# Side-chain changes in a minibinder against ribosomal RNA small subunit methyltransferase A

Target, from the Parcubacteria group (possibly one domain of the protein): MKTHSDKTNDSEKFAHKKSLGQNFLTSNVVPNWMCEAAEVQNGEIILEIGPGTGMLTETLLKKGAKVIAVEADDRAISKLEETFAKEIGNQQLTIHHGDIRELTPEKLHLEDKKFKVVANIPYYLSGFLLRTLLENPIQPSNLTFLIQKELAERIARDKKESLLSLSVKVFGDPVYKKTVSRGHFHPQPKVDSAILSIYNINSKNFNNLSQNLFFSTLHLG

Starting binder: MSEERKKDIEEGKELAIQILKVLLAIRKSGKPISKENQEKILSLQKKFNEKVVPKEKKEEIKEEVKKKLEANNRHMAIVVLLRILDQL

Co-folded model of the target and the binder:
Amino acid sequence: MKTHSDKTNDSEKFAHKKSLGQNFLTSNVVPNWMCEAAEVQNGEIILEIGPGTGMLTETLLKKGAKVIAVEADDRAISKLEETFAKEIGNQQLTIHHGDIRELTPEKLHLEDKKFKVVANIPYYLSGFLLRTLLENPIQPSNLTFLIQKELAERIARDKKESLLSLSVKVFGDPVYKKTVSRGHFHPQPKVDSAILSIYNINSKNFNNLSQNLFFSTLHLG
Amino acid sequence: MSEERKKDIEEGKELAIQILKVLLAIRKSGKPISKENQEKILSLQKKFNEKVVPKEKKEEIKEEVKKKLEANNRHMAIVVLLRILDQL
Repeated sequence: MKTHSDKTNDSEKFAHKKSLGQNFLTSNVVPNWMCEAAEVQNGEIILEIGPGTGMLTETLLKKGAKVIAVEADDRAISKLEETFAKEIGNQQLTIHHGDIRELTPEKLHLEDKKFKVVANIPYYLSGFLLRTLLENPIQPSNLTFLIQKELAERIARDKKESLLSLSVKVFGDPVYKKTVSRGHFHPQPKVDSAILSIYNINSKNFNNLSQNLFFSTLHLG
Repeated sequence: MSEERKKDIEEGKELAIQILKVLLAIRKSGKPISKENQEKILSLQKKFNEKVVPKEKKEEIKEEVKKKLEANNRHMAIVVLLRILDQL
């Protein structure tokens, strides 16, 4: 069984396989910033989407989180199972093989507001996953993504509200936490990233919206 | 795409923004949605549907909304609006 000290060599070998479309973190600096932004506490349940080489996964586990990971890539799953065999054996880490769009929080047995999401995901999925997680009846208490800087700026900082920024803000409070330069990744991406957190996630003010009246406006169309 | 259709889509996007701004204000108020705000949202949604939803997609969108309402009663207005926007 590999120790955590052997992880760097496996990360470099895995990162050379660009067929996964991923840029991998080179150290635990950015994962530590993400855990701070998410306010990760010992014993908390964290849903991690697309752990890849497990750099963020390791940091979450070291902070004492119980991690539920969703990963679609067979090769990544094999490496994670090898690296974290101890944490899987003691049930601190659970890995689900599949697509987060099909492995909903309900199917993962997550309880509303009793988990956080912390994820370093491919940039092409970021907007879709943000909305999917926020739209679900079972919502995280907060959410932290490592995403493209421009996307984080559009959601959290742009003066003019957009469809994208408003579609997030109706569910929670987005905060641009930190810029993450390109140099933290291998292979190096073309643009900087940012840590975006969404706090105070809830939809309770909308519980009284009439379903029948709303549904009838769609019939009129 | 015709210039008239492009104009209709842009007007629809502006109506969606108006709806989302009302929803955001309700969220920030900390209060349940009032009848006045419900009626405002539904009026804006009707205008949105008339501008944006093609006749041939009406039944498809109706069925998608029905499935969402059955699965997600808590988020009905927001989820329906966001799903329609995804299709544009």

The binder has 88 residues, and every residue numbered above 100 here belongs to the target. Binder helices 1 and 4 initially cover a largely hydrophobic surface that includes Leu163, Leu166, Val170, Phe171 and Phe206. Binder Arg27 and Asp86 form salt bridges with target Asp173 and Arg131, respectively. All structures and effects on binding come from computational prediction, not measurement. Each candidate is compared with the parent sequence, the best design up to that point.

1. L23F with K62L is predicted to stabilize the complex. In helix 1, Leu23 meets only target Phe206, whereas the larger Phe23 also reaches Val170 and Leu209. In helix 3, Lys62 has no steady partner, but Leu62 lies against Phe215 and Leu218. Both changes plausibly bury more nonpolar surface, although their contributions cannot be separated. Both are carried forward.

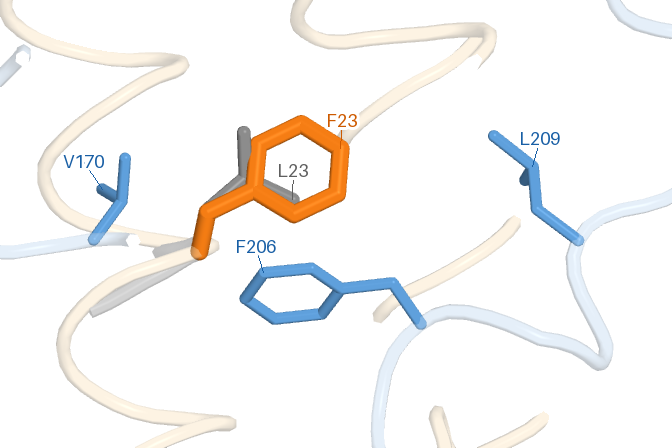
L23F is shown with the old side chain in gray, the new one in orange, and target Val170, Phe206 and Leu209 in blue. In every panel, a dashed line is a polar contact in that particular model; only those that persist from model to model count as bonds in the text.

2. Q45F with H75S leaves computed binding about level. Phe45 in helix 2 keeps the glutamine's contacts with target Phe214 and Thr217. In helix 4, His75 hydrogen-bonds to Ser203 and rests against Glu135 and Phe171, while Ser75 only grazes Pro137 and Gln211. The changes may each be neutral or may offset one another, and neither is kept.

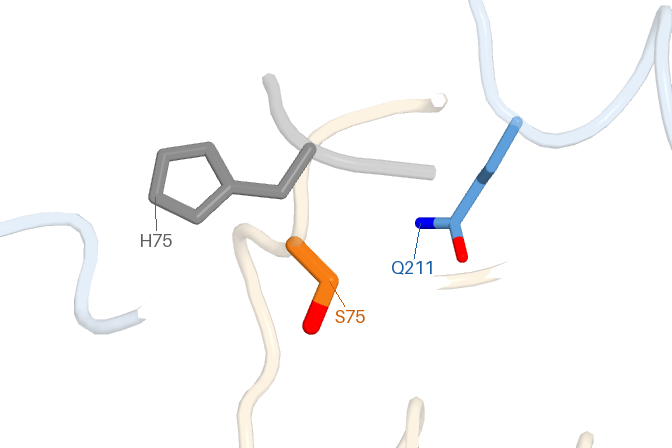
H75S is shown near target Gln211, with the old binder overlaid on the new pose.

3. L24V is computed to be roughly neutral. The shorter helix 1 side chain retains target Lys169 and adds Val170, while binder Arg27 loses its Val170 contact and its hydrogen bond to the Asn200 backbone. Either aliphatic residue appears adequate, and Leu24 stays.

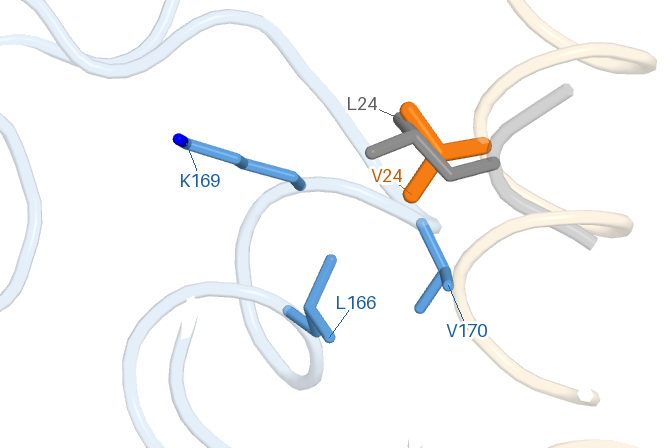
L24V is shown with target Leu166, Lys169 and Val170.

4. L82F is predicted to boost binding. This helix 4 position keeps its contact with target Arg131 and adds Ser167, and binder Arg74 gains hydrogen bonds to Ser203. The broad ring probably fills the space beside the arginine better than leucine does. Phe82 joins the parent sequence.

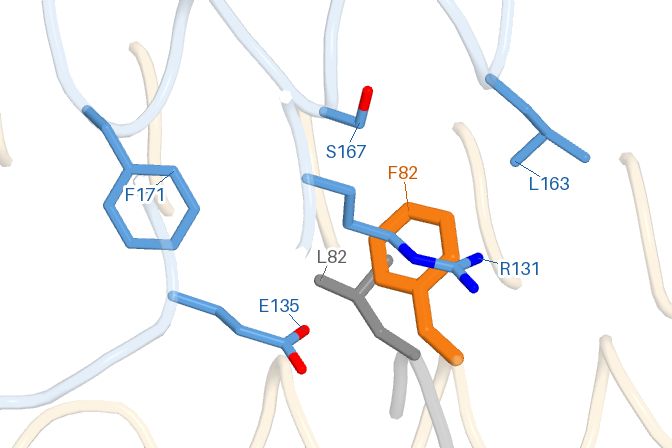
L82F is shown with target Arg131, Glu135, Leu163, Ser167 and Phe171.

5. With G12A, computed binding goes down sharply. Neither residue at this helix 1 position has a steady target contact, so local contacts do not explain the result. The added methyl group may disturb the binder's own packing, since binder Gln38 and Leu42 lose target Ser210 and Phe214, respectively. Gly12 is retained.

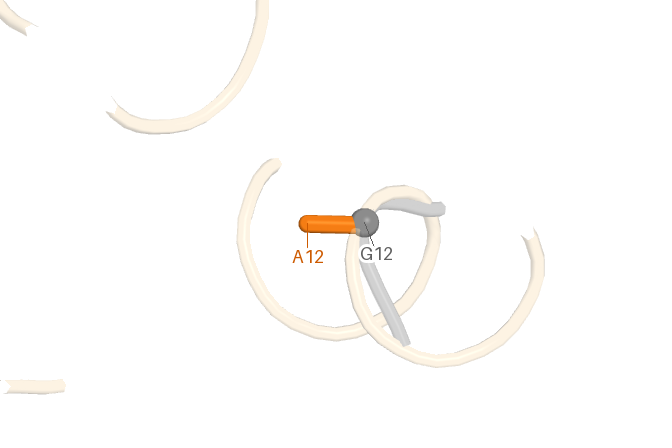
G12A is shown, with no target residue close enough to draw.

6. H75F underperforms in silico. His75 hydrogen-bonds to target Ser203 and the Glu135 backbone and touches Gln139 and Phe171, whereas Phe75 holds no steady contact. Given that serine is tolerated in candidate 2, the likely problem is a bulky ring unable to hydrogen-bond in a partly polar site. The change is dropped.

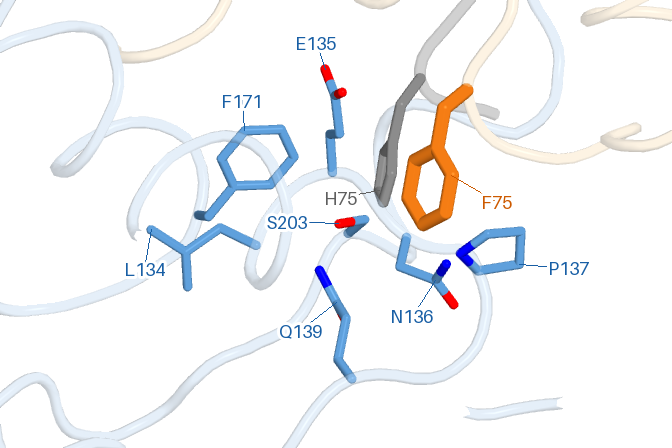
H75F is shown among target residues including Glu135, Pro137, Gln139, Phe171 and Ser203.

7. L62F is computed to be favorable. Leu62 contacts target Leu218 and His219, yet Phe62 has no steady partner, so any benefit is probably indirect. The pose shifts: binder Pro54 meets Leu220, and Lys57 and Arg74 hydrogen-bond to the backbones of His219 and Val170, respectively. Binder Phe23 and Ile26 leave Phe206, and Phe23 also leaves Val170. Phe62 is carried forward.

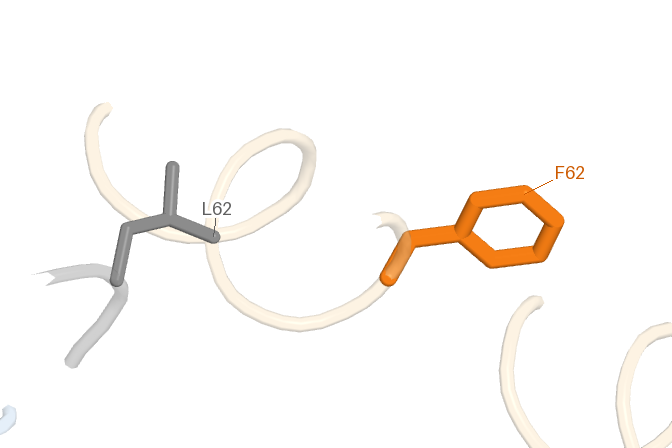
L62F is shown with the old binder overlaid on the new pose and no target residue near enough to draw.

8. L20V with M76S is predicted to diminish binding. Val20 in helix 1 preserves the leucine's contacts with target Leu166 and Val170. In helix 4, Met76 rests on Phe215, but Ser76 meets Phe206 in a shifted pose that separates binder Pro54 from Leu220. Lost hydrophobic bulk at either position could be responsible, and both changes are discarded.

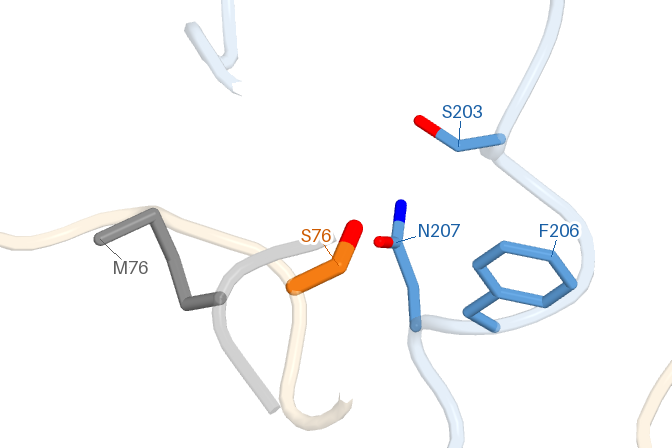
M76S is shown with target Ser203, Phe206 and Asn207, the old binder overlaid on the new pose.

9. R83K is predicted to destabilize the complex strongly. Lys83 in helix 4 keeps the salt bridge with target Glu135 and escapes the nearby like charge of Arg131, so these contacts do not account for the loss. The pose shifts, returning binder Phe23 and Ile26 to Phe206 while breaking the Arg27–Asn202, Pro54–Leu220 and Lys57–His219 contacts. Arg83 remains.

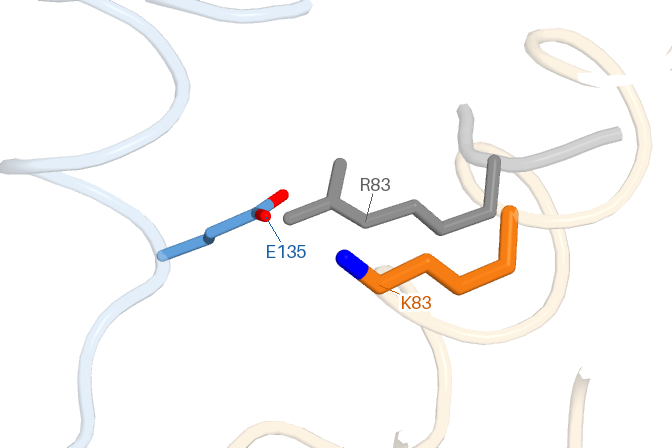
R83K is shown beside target Glu135, with the old binder overlaid on the new pose.

10. For N72E with L85K, computed binding goes down. Loop residue Asn72 only brushes target Lys204, while Glu72 touches Pro137 and hydrogen-bonds to Asn208 and Asn212 in a different pose. In helix 4, Lys85 loses the leucine's marginal contact with Leu163. A charge may suit that nonpolar neighbor poorly, but neither change is isolated, and neither is kept.

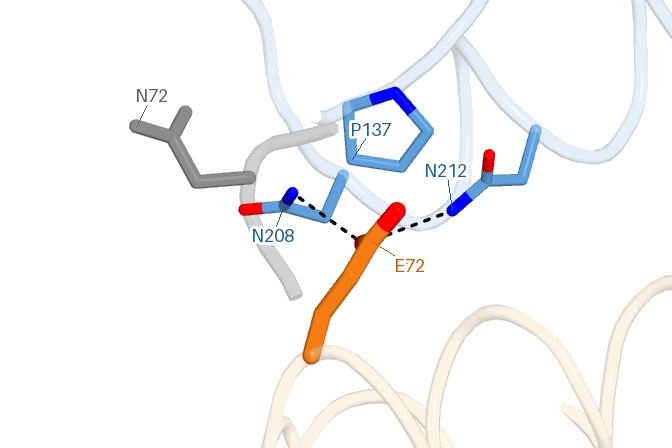
N72E is shown with target Pro137, Asn208 and Asn212, the old binder overlaid on the new pose.

11. K21D with V79A is computed to be highly unfavorable. Lys21 in helix 1 lies along target Glu161 and Leu166, whereas Asp21 scarcely reaches Leu166. Ala79 in helix 4 nearly loses the valine's contact with Glu135. Shorter side chains and a negative charge near Glu161 may both contribute. The pose shifts as in candidate 9, and the parent sequence stands.

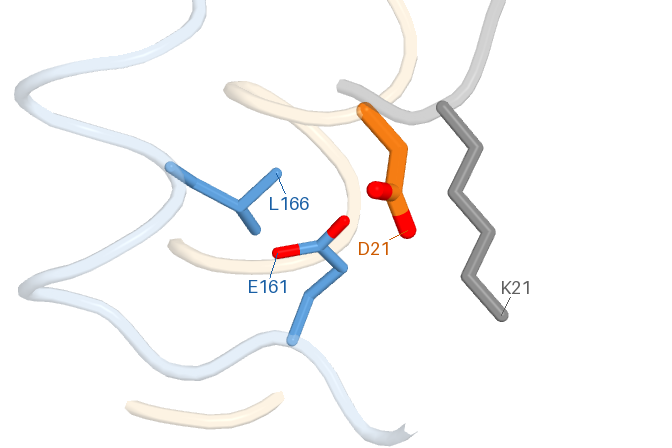
K21D is shown with target Glu161 and Leu166.

12. V52T is predicted to diminish binding. Val52 in helix 2 makes glancing contact with target Leu220, which the similarly shaped but polar Thr52 does not maintain. The hydroxyl may be unwelcome beside leucine, although so faint a contact is weak evidence. The shift of candidate 9 recurs, and Val52 stays.

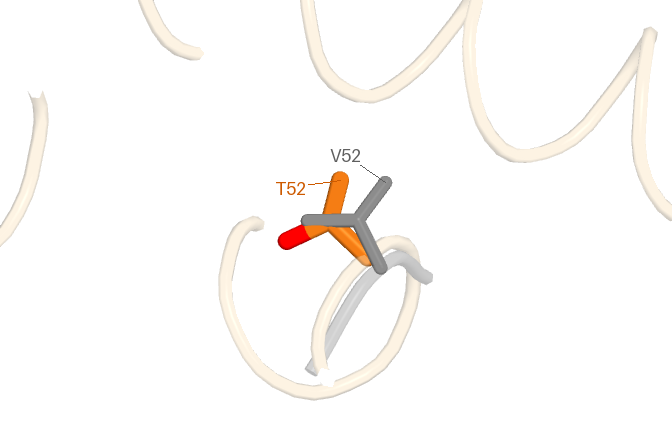
V52T is shown with the old binder overlaid on the new pose and no target residue within drawing range.

13. H75F, now in the Phe62 background, underperforms in silico by a wide margin. The histidine's hydrogen bonds to target Glu135 and Ser203 disappear. In a shifted pose, Phe75 lies against Gln211 and Phe215, and its backbone hydrogen-bonds to Gln211. These contacts apparently cannot compensate for leaving the original site, so His75 is retained.

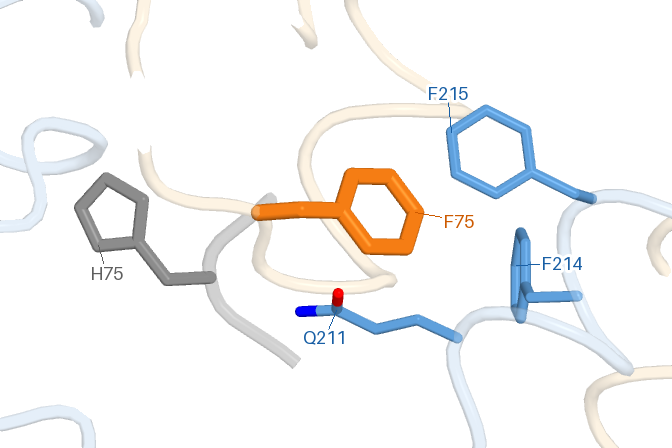
H75F is shown with target Gln211, Phe214 and Phe215, the old binder overlaid on the new pose.

14. V79Y is predicted to destabilize the complex. Despite its size, Tyr79 makes only slight contact with target Glu135, against which Val79 sits closely, and the pose again shifts as in candidate 9. Alanine also weakens this contact, suggesting that valine's intermediate size fits best. Val79 is kept.

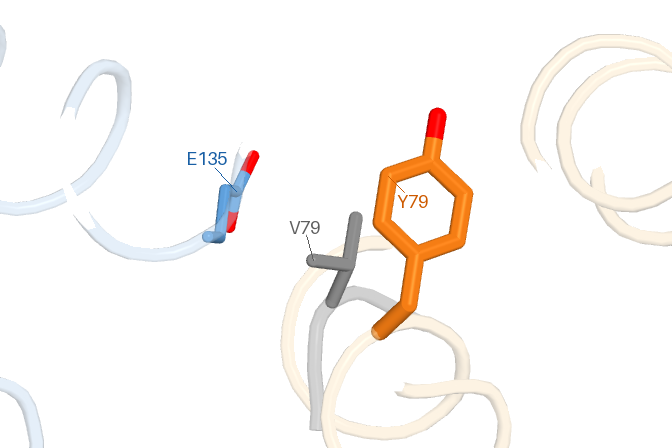
V79Y is shown beside target Glu135, with the old binder overlaid on the new pose.

15. P54I with M76L is computed to be unfavorable. Loop residue Pro54 contacts target Leu220 and Met76 contacts Phe215, but neither replacement finds a steady partner in the shifted pose. Proline's rigidity or methionine's flexible reach may matter more than hydrophobicity alone. Neither change is isolated, and both are dropped.

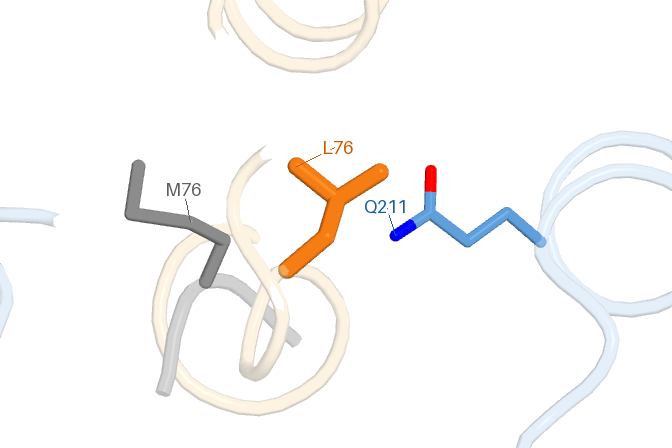
M76L is shown near target Gln211, with the old binder overlaid on the new pose.

16. A16V sends computed binding steeply down. Val16 in helix 1 presses against target Leu163, which Ala16 only skims, but the pose shifts. Binder Lys13 loses Leu163, and Arg27 loses packing with Phe171 and Asn202, though it gains a hydrogen bond to the Phe171 backbone. The branched side chain probably crowds this site, and Ala16 stays.

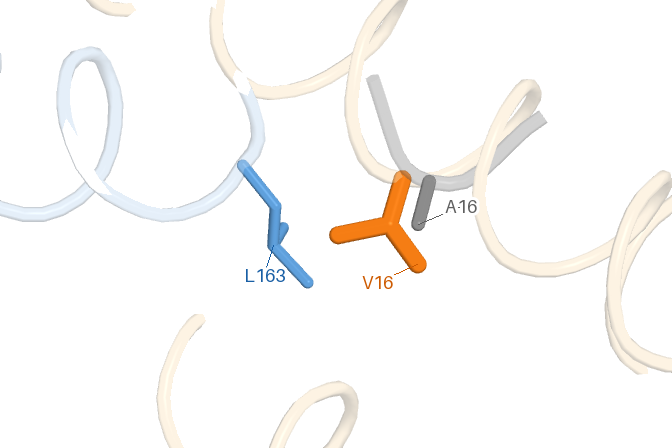
A16V is shown beside target Leu163.

The best design overall is candidate 7, which differs from the start by L23F, K62F and L82F. It far outperforms the start in silico, and its interface is predicted with confidence.

Final binder: MSEERKKDIEEGKELAIQILKVFLAIRKSGKPISKENQEKILSLQKKFNEKVVPKEKKEEIFEEVKKKLEANNRHMAIVVLFRILDQL

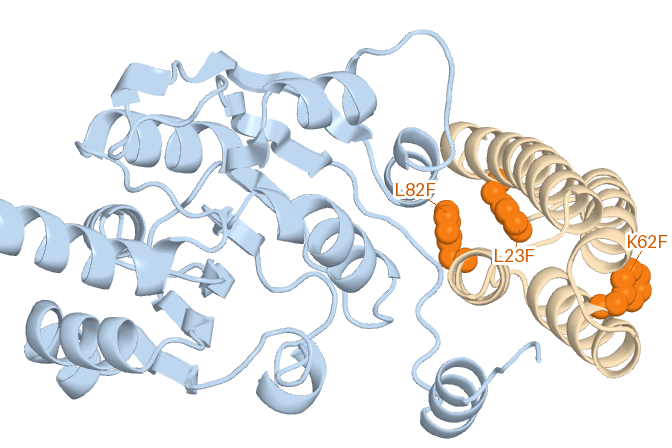
The final complex is shown with the target in pale blue, the binder in pale orange, and side chains that differ from the start as orange spheres.

The predictions favor a binder that covers target Leu163, Leu166, Val170 and Phe171 with aliphatic side chains, here Ile17, Leu20 and Ile78, and places an aromatic Phe82 against Arg131 and Ser167. Polar residues complete the modelled interface. Binder Arg27 hydrogen-bonds to the backbones of Lys169, Gly172 and Asn200 and, with Lys28, pairs with Asp173. His75 bridges Glu135 and Ser203, while Arg83 and Asp86 complement Glu135 and Arg131, respectively.

The favored pose also engages the target's C-terminal stretch, with binder Met76 on Phe215, Ile61 on Leu218, Pro54 on Leu220, and Lys57 and Gln87 bonding to its backbone. Phe62 appears to support this pose indirectly, and neither it nor Phe23 has a steady contact in the final model.

The predictions disfavor added bulk at binder positions 12 and 16, phenylalanine at 75, tyrosine at 79, and even the conservative changes V52T and R83K. Many weaker candidates regain helix 1 contacts with Phe206 while losing those at Asn202 and Leu220, a trade that is best avoided according to these models.